# Shaping a minibinder against beta-phosphoglucomutase

The target, beta-phosphoglucomutase from Lentilactobacillus (possibly a single domain of it): MTKFDDIKGFVFDLDGVITDTSVFHSQAWHQVADKVGAPWSQELEDGLKGISRMDSLEMILKAGNLSDKYTDEEKLTLQLKEYQLSQVS

The starting design, a 77-residue minibinder: MTLTLRLSRDLDGNPVAVAYDENDRPLGALPANPIGSPAAVLAQSMRDAGATFTDDDIRRLVADPDNRRVIDRLLAQ

This is the structural model for those sequences.
């Protein structure tokens, strides 16, 4: 049995569970979208994977037609909110 | 570049500090309850927002007495 020898670049806990932090980030962005009133969809969620927080926030705001509603400072605080939410999950 | 921190609040009213460049453009933010060092959290916020900066920029920011006072006030929340 070489099952464990085939797994590289992953982190295991005592029960062998692989933790996927992308779920925490997706849940955090969903909360930000709800906060600003942007619609949430599977298409939006899929589009957020693997992009920066700056681009992710802009995609969410665009989905809600909210791109001009917030100042750059407010957008920074929204990005920070996602960071905080993803750390607590 | 020279970075300036100012106390502000997020949309929920929670205190934050926002870092600005010499043209008053906001580049990143620091929450009152950072996980890790304030400098590291601020630098990560700036990277996430797409800012271009050096390690020396952050080092000078946290060494500046005015910015240090902002950090101290923020963390005392």
């Amino acid at each position: 049995m070489t099952k464990f020898d085939d797994i590289k670049g992953f982190v295991f806990d005592l029960d062998g569970v692989i933790t996927d932090t992308s779920v925490f980030h997706s849940q955090a962005w969903h909360q930000v979208a709800d906060k600003v009133g942007a619609p949430w969809s599977q298409e939006l969620e899929d589009g957020l994977k693997g992009i920066s927080r700056m681009d992710s926030l802009e995609m969410i705001l665009k989905a809600g037609n909210l791109s001009d509603k917030y100042t750059d400072e407010e957008k920074l605080t929204l990005q920070l909110k996602e960071y905080q939410l993803s750390q607590v999950s | 570049m020279t970075l300036t921190l100012r106390l502000s609040r997020d949309l929920d009213g929670n205190p934050v500090a926002v870092a600005y460049d010499e043209n008053d453009r906001p580049l990143g933010a620091l929450p009152a309850n950072p996980i890790g060092s304030p400098a590291a959290v601020l630098a990560q916020s700036m990277r996430d927002a797409g800012a271009t900066f050096t390690d020396d920029d952050i080092r000078r920011l946290v060494a500046d007495p005015d910015n240090r006072r902002v950090i101290d006030r923020l963390l005392a929340q």

The site lay mainly along a helical stretch of the target, from D72 to V88, with Y70 in a loop and K35, R53 and M54 on other helical segments. It mixed charged and polar side chains with hydrophobic ones such as L76, L78 and L80. All structures here were modeled, and every effect on binding is a prediction drawn from them. Substitutions always refer to the binder.

## Polar contacts and the first helix

The first variant was D10->I/Y20->F/D48->N. In strand 1, D10 had touched the target's T77 and formed a salt bridge with K81. In strand 2, Y20 had hydrogen-bonded to target E73. In helix 1, D48 had made a salt bridge with target R53 and a backbone hydrogen bond with M54. After these substitutions, predicted affinity was far lower, and the binder could not be placed reliably on the target. Removing two charges and a hydroxyl together may have stripped away too much polar recognition, but no single substitution could be blamed.

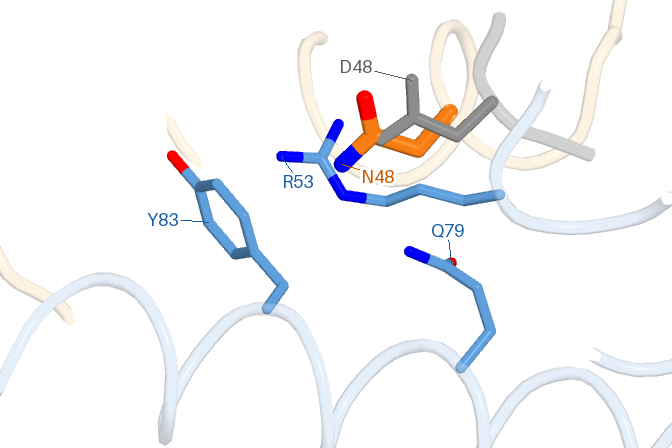
D48->N near target R53, Q79 and Y83, with the old side chain gray, the new one orange and target residues blue. Here and below, any dashes link polar atoms that lie close in one sampled model; the discussion ignores those that don't recur across predictions.

Next in the starting design came A49->V, at a helix 1 position that had only grazed target M54, L76 and Q79. The model flagged a loss of affinity. V49 rested against M54, but the neighboring D48 lost its backbone hydrogen bond to that residue. The branched side chain probably hindered the close approach of the two backbones.

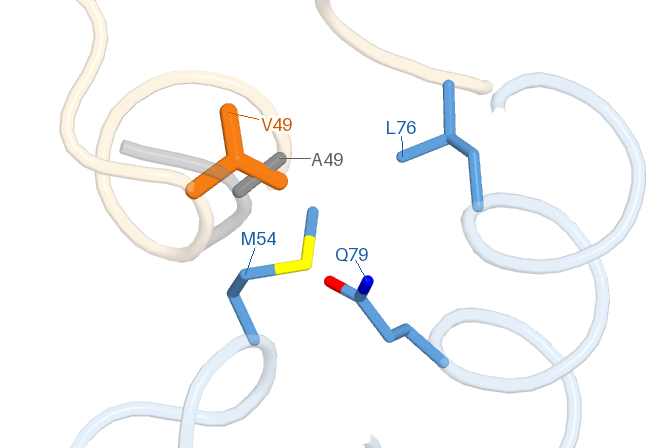
A49->V with target M54, L76 and Q79.

## The strands and loops along the target helix

V18->F altered a strand 2 residue that had touched only target E73. Given this substitution, the model expected improved binding, and the variant became the running best. F18 reached E73, L76 and T77, while binder L11, Y20 and P31 gained contact with target K35, E73 and Q84, respectively. The broad ring plausibly covered surface that valine could not reach. The gain came despite the loss of binder S8's hydrogen bond to E73 and D10's salt bridge to K81.

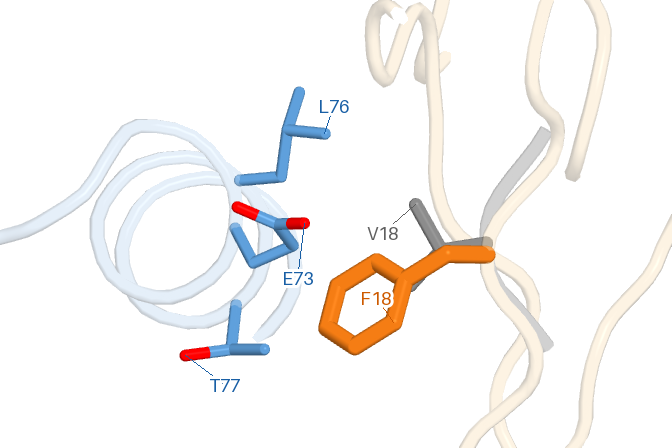
V18->F with target E73, L76 and T77.

G28->A/I35->N/A39->R was built on this F18 design. G28, in strand 3, had brushed target L76, and the loop residue I35 had lain against Q84, Q87 and V88. A39, in helix 1, had made no lasting contact. The new sequence was predicted to bind more loosely. N35 only skimmed Q84 and Q87, A28 still brushed L76, and R39 found no partner. A polar amide may have suited position 35 poorly, although either of the other substitutions could have contributed.

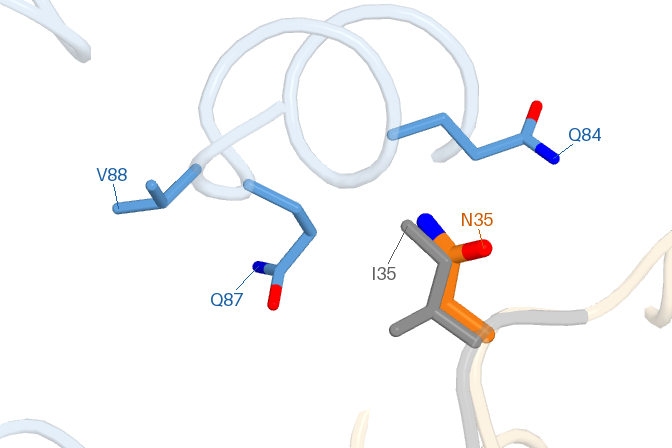
I35->N with target Q84, Q87 and V88.

P26->I replaced a loop proline that had rested on target D72 and E73. With it, the binder ranked far below the running best in predicted affinity. I26 kept both contacts and added L76, but binder L11 and Y20 lost their packing against K35 and E73, and D48 lost a backbone hydrogen bond to target Q79. Proline restricts its own backbone, so these scattered losses suggested that it had helped set the binder's fit.

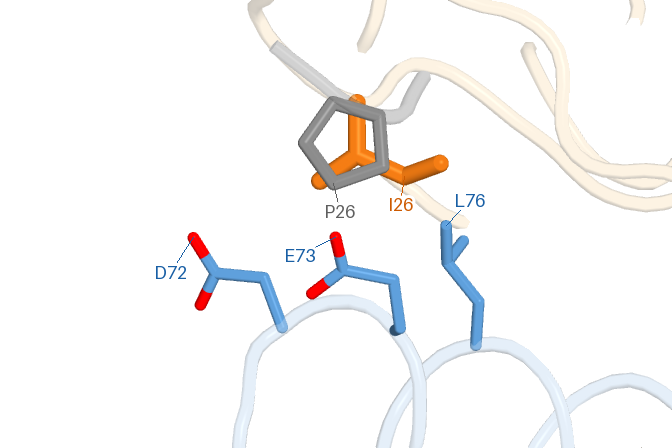
P26->I with target D72, E73 and L76.

In Y20->R/A39->E/L42->I, only the tyrosine had engaged the target, lying against E73 and hydrogen-bonding to it. The other two positions were in helix 1. After these substitutions, computed affinity was lower. R20 formed a salt bridge with E73, while E39 and I42 stayed clear of the target. An exposed salt bridge may barely repay the cost of displacing water, but the loss could also have arisen within the helix.

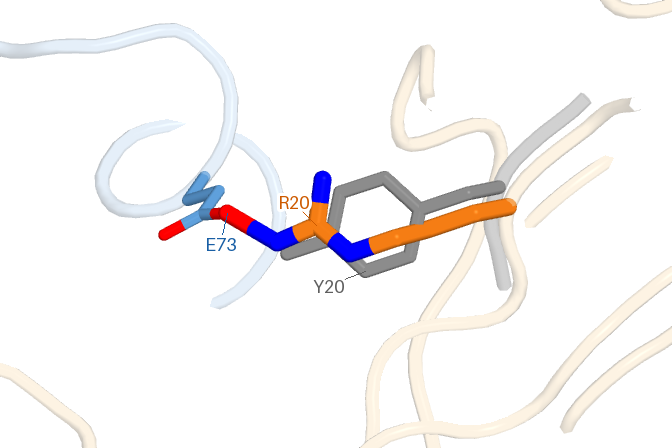
Y20->R with target E73.

## The loop facing the end of the target helix

I35->V removed one methyl group from the side chain that met target Q84, Q87 and V88. The model flagged essentially no change in affinity, and the running best was retained. V35 had no persistent target contact, and binder L11 lost touch with K35. Isoleucine's contacts thus appeared dispensable, so their loss alone was unlikely to explain the earlier N35 variant.

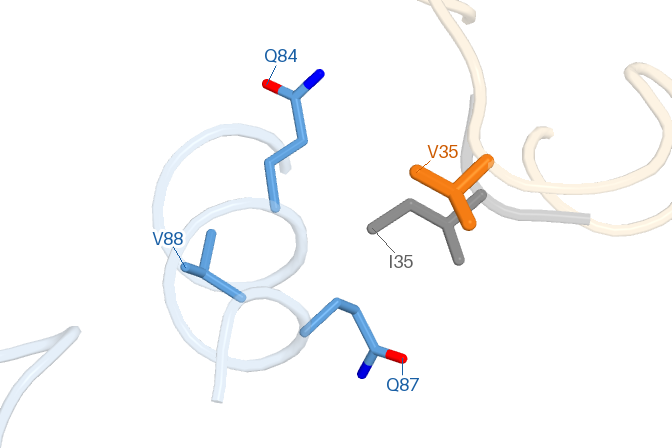
I35->V with target Q84, Q87 and V88.

I35->V/G36->A/A40->E combined the same shortening with substitutions at two positions that had lacked steady contacts, G36 in the loop and A40 in helix 1. Given this combination, the model expected improved binding, and all three were carried forward as the running best. V35 now sat against target Y83, Q84 and Q87 and made a backbone hydrogen bond to Q84. A36 grazed Y83, and E40 stayed off the target. Binder Y20 lost its packing on E73, and D48 its bond to Q79.

Because valine alone had been neutral, the gain seemed to need one or both companions. Alanine may have steadied the loop, since it allows fewer conformations than glycine, or glutamate may have favored the adjoining helix.

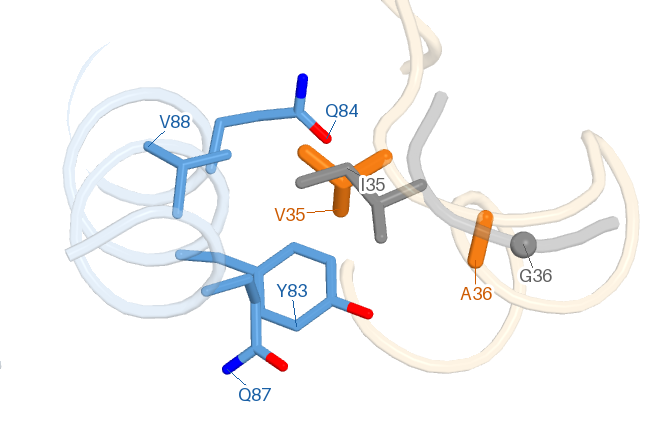
I35->V/G36->A with target Y83, Q84, Q87 and V88.

## Across the binding face

D10->M/F18->M/A36->G altered the binder's contact with target T77, its ring over E73, L76 and T77, and its light touch on Y83. This sequence was predicted to bind far more loosely. M10 spread over T77, L80, K81 and Q84, but M18 no longer reached T77 and G36 left Y83. Binder D12 switched its salt bridge from K35 to K81, among other shifts. Exchanging a rigid ring and an alanine for more flexible residues may have outweighed the added contacts.

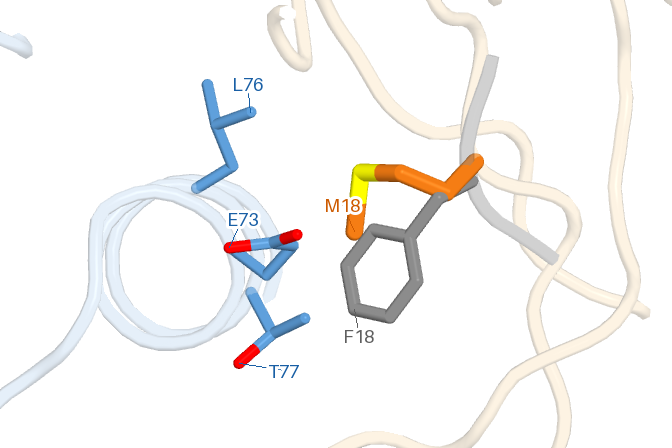
F18->M with target E73, L76 and T77.

P26->Q/L27->F/N33->I changed the proline against target E73, a strand 3 leucine that skimmed L76, and a loop asparagine with a backbone hydrogen bond to Q84. The variant ranked far below the running best in predicted binding. No dependable bound arrangement emerged, so contacts could not explain the result, though it agreed with the earlier cost of replacing P26.

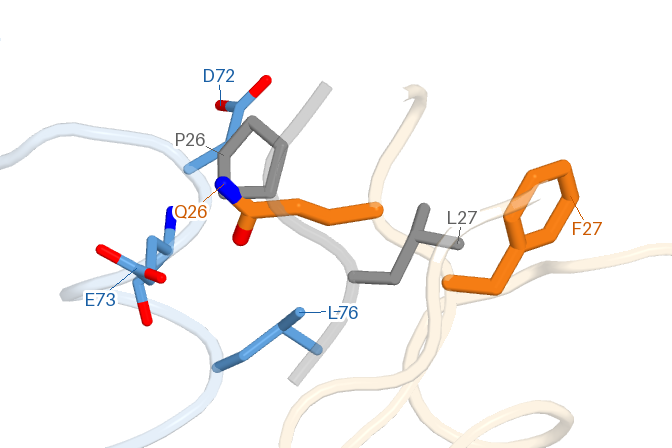
P26->Q/L27->F with target D72, E73 and L76.

P26->K put a positive charge where proline had touched target E73. After this substitution, predicted affinity was lower. K26 kept the contact and added a salt bridge, but binder Y20 lost its hydrogen bond to E73 and D48 its backbone bond to M54. As with isoleucine, a local gain came with losses elsewhere, again suggesting a structural role for proline.

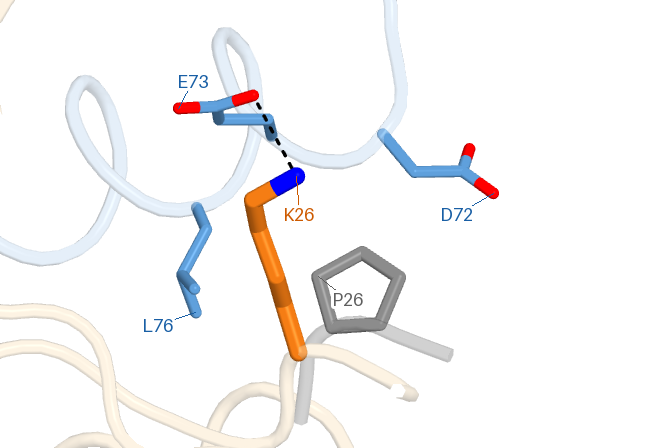
P26->K with target D72, E73 and L76.

A36->G/E40->A/R73->E reversed two adopted substitutions and flipped the charge of the binder's own residue 73, in helix 3. Of these, only A36 had touched the target, lightly at Y83. The model flagged a loss of affinity. None of the new residues made steady contact, binder N33 and V35 both lost their backbone bonds to Q84, and V35 left Y83. This supported the idea that A36, E40 or both positioned the loop, although the charge reversal remained a possible cause.

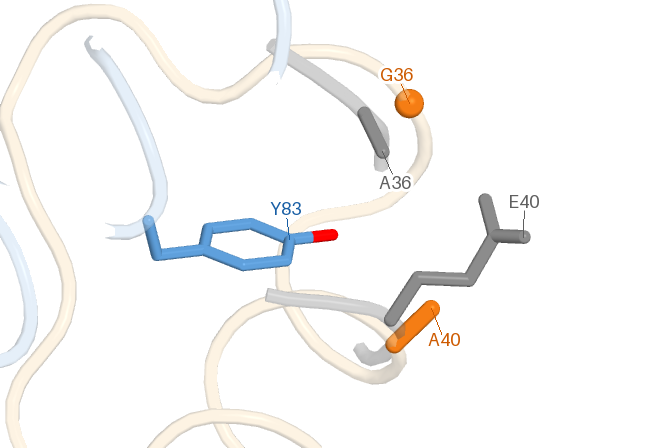
A36->G/E40->A with target Y83.

F18->L/P31->L/D48->V replaced the ring over target E73, L76 and T77, a strand 3 proline against L80 and Q84, and the aspartate bound to R53 and M54. Given these substitutions, the model expected greatly diminished binding. L18 reached only E73, while L31 kept proline's contacts. V48 touched R53 and Q79 but had neither the salt bridge nor the bond to M54, and binder V35 lost its bond to Q84. Weakening several regions at once probably accounted for the drop.

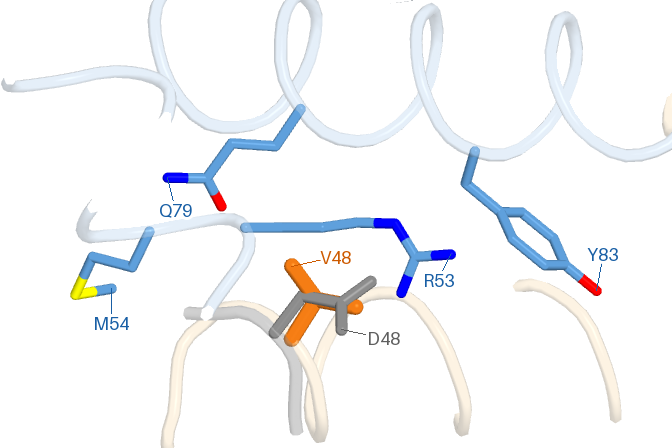
D48->V with target R53, M54, Q79 and Y83.

## Around the target's E73 and Q84

Y20->M removed the tyrosine that hydrogen-bonded to target E73. This sequence was predicted to bind about as tightly as the running best and was not adopted. M20 only grazed E73, but binder R6 formed a salt bridge with it and P26 regained contact with D72. The tyrosine's bond appeared replaceable, perhaps because R6 compensated.

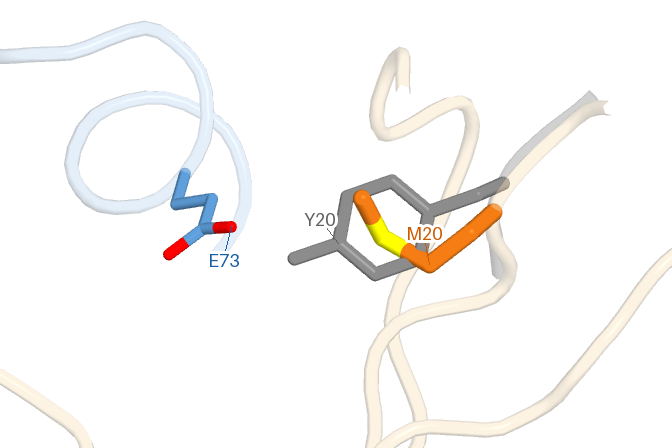
Y20->M with target E73.

N33->R lengthened the loop residue that made a backbone hydrogen bond to target Q84. With it, the binder ranked alongside the running best in predicted affinity, and N33 was kept. R33 preserved the bond, as might be expected of an interaction made through the main chain.

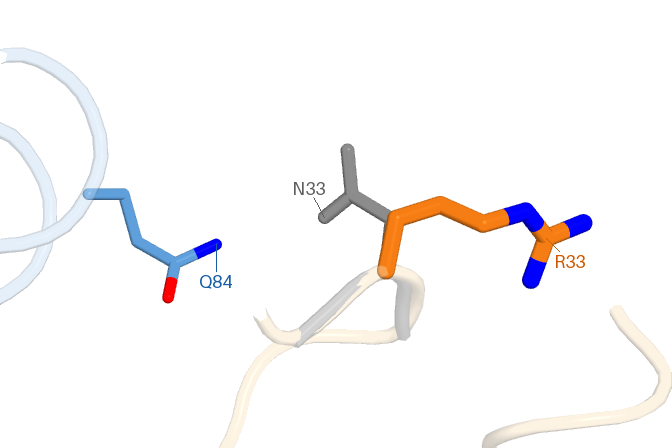
N33->R with target Q84.

F18->Y/L27->M/G28->S added a hydroxyl to the ring over target E73, L76 and T77 and changed two strand 3 residues that brushed L76. After these substitutions, computed affinity was about the same, and the running best stood. Y18 kept the ring's contacts and hydrogen-bonded to the backbone of E73, while M27 and S28 remained peripheral. Preserving the aromatic surface seemed to matter more than adding the bond.

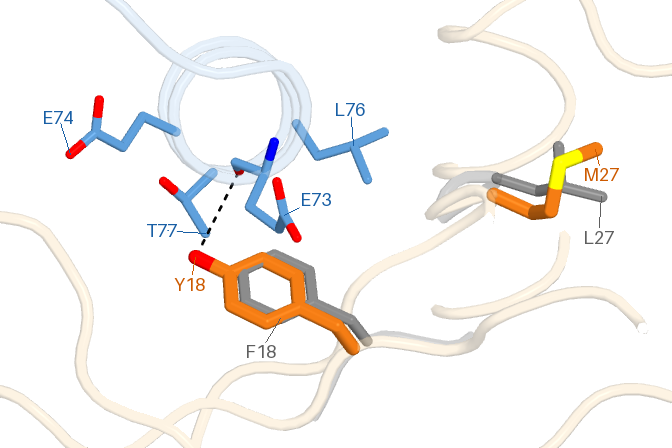
F18->Y/L27->M with target E73, E74, L76 and T77.

## What the target favors

The best design overall carried V18->F/I35->V/G36->A/A40->E. It was predicted to bind far better than the starting design, with a confidently modeled interface.

Its sequence: MTLTLRLSRDLDGNPVAFAYDENDRPLGALPANPVASPAEVLAQSMRDAGATFTDDDIRRLVADPDNRRVIDRLLAQ

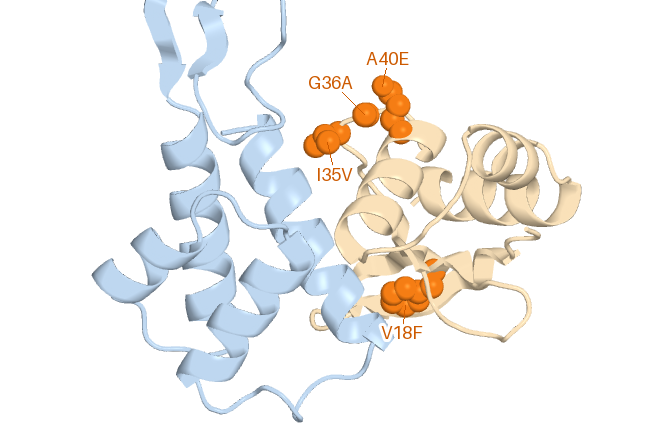
The whole final complex, with the target pale blue, the binder pale orange and side chains that differ from the start as orange spheres.

The predictions favored an aromatic ring at binder position 18 across target E73, L76 and T77, proline at 26, and a small residue at 49. They favored V35 together with A36 and E40, with the loop meeting target Y83, Q84 and Q87. Aspartate at 48 suited R53 and M54, though it was never replaced alone. The untested L11 and D12 engaged target K35, with L11 also covering Y70, E74 and L78, while V41 and Q44 lay against Y83. P31 rested on L80 and Q84, and positions 20 and 33 tolerated some change.

The predictions argued against replacing P26, crowding position 49, or stripping several polar contacts at once. Variants that traded F18 for a nonaromatic residue or restored glycine at 36 also fared poorly, though always alongside other substitutions. New salt bridges to target E73 brought no predicted gain, so the models favored preserving the overall fit over collecting extra contacts.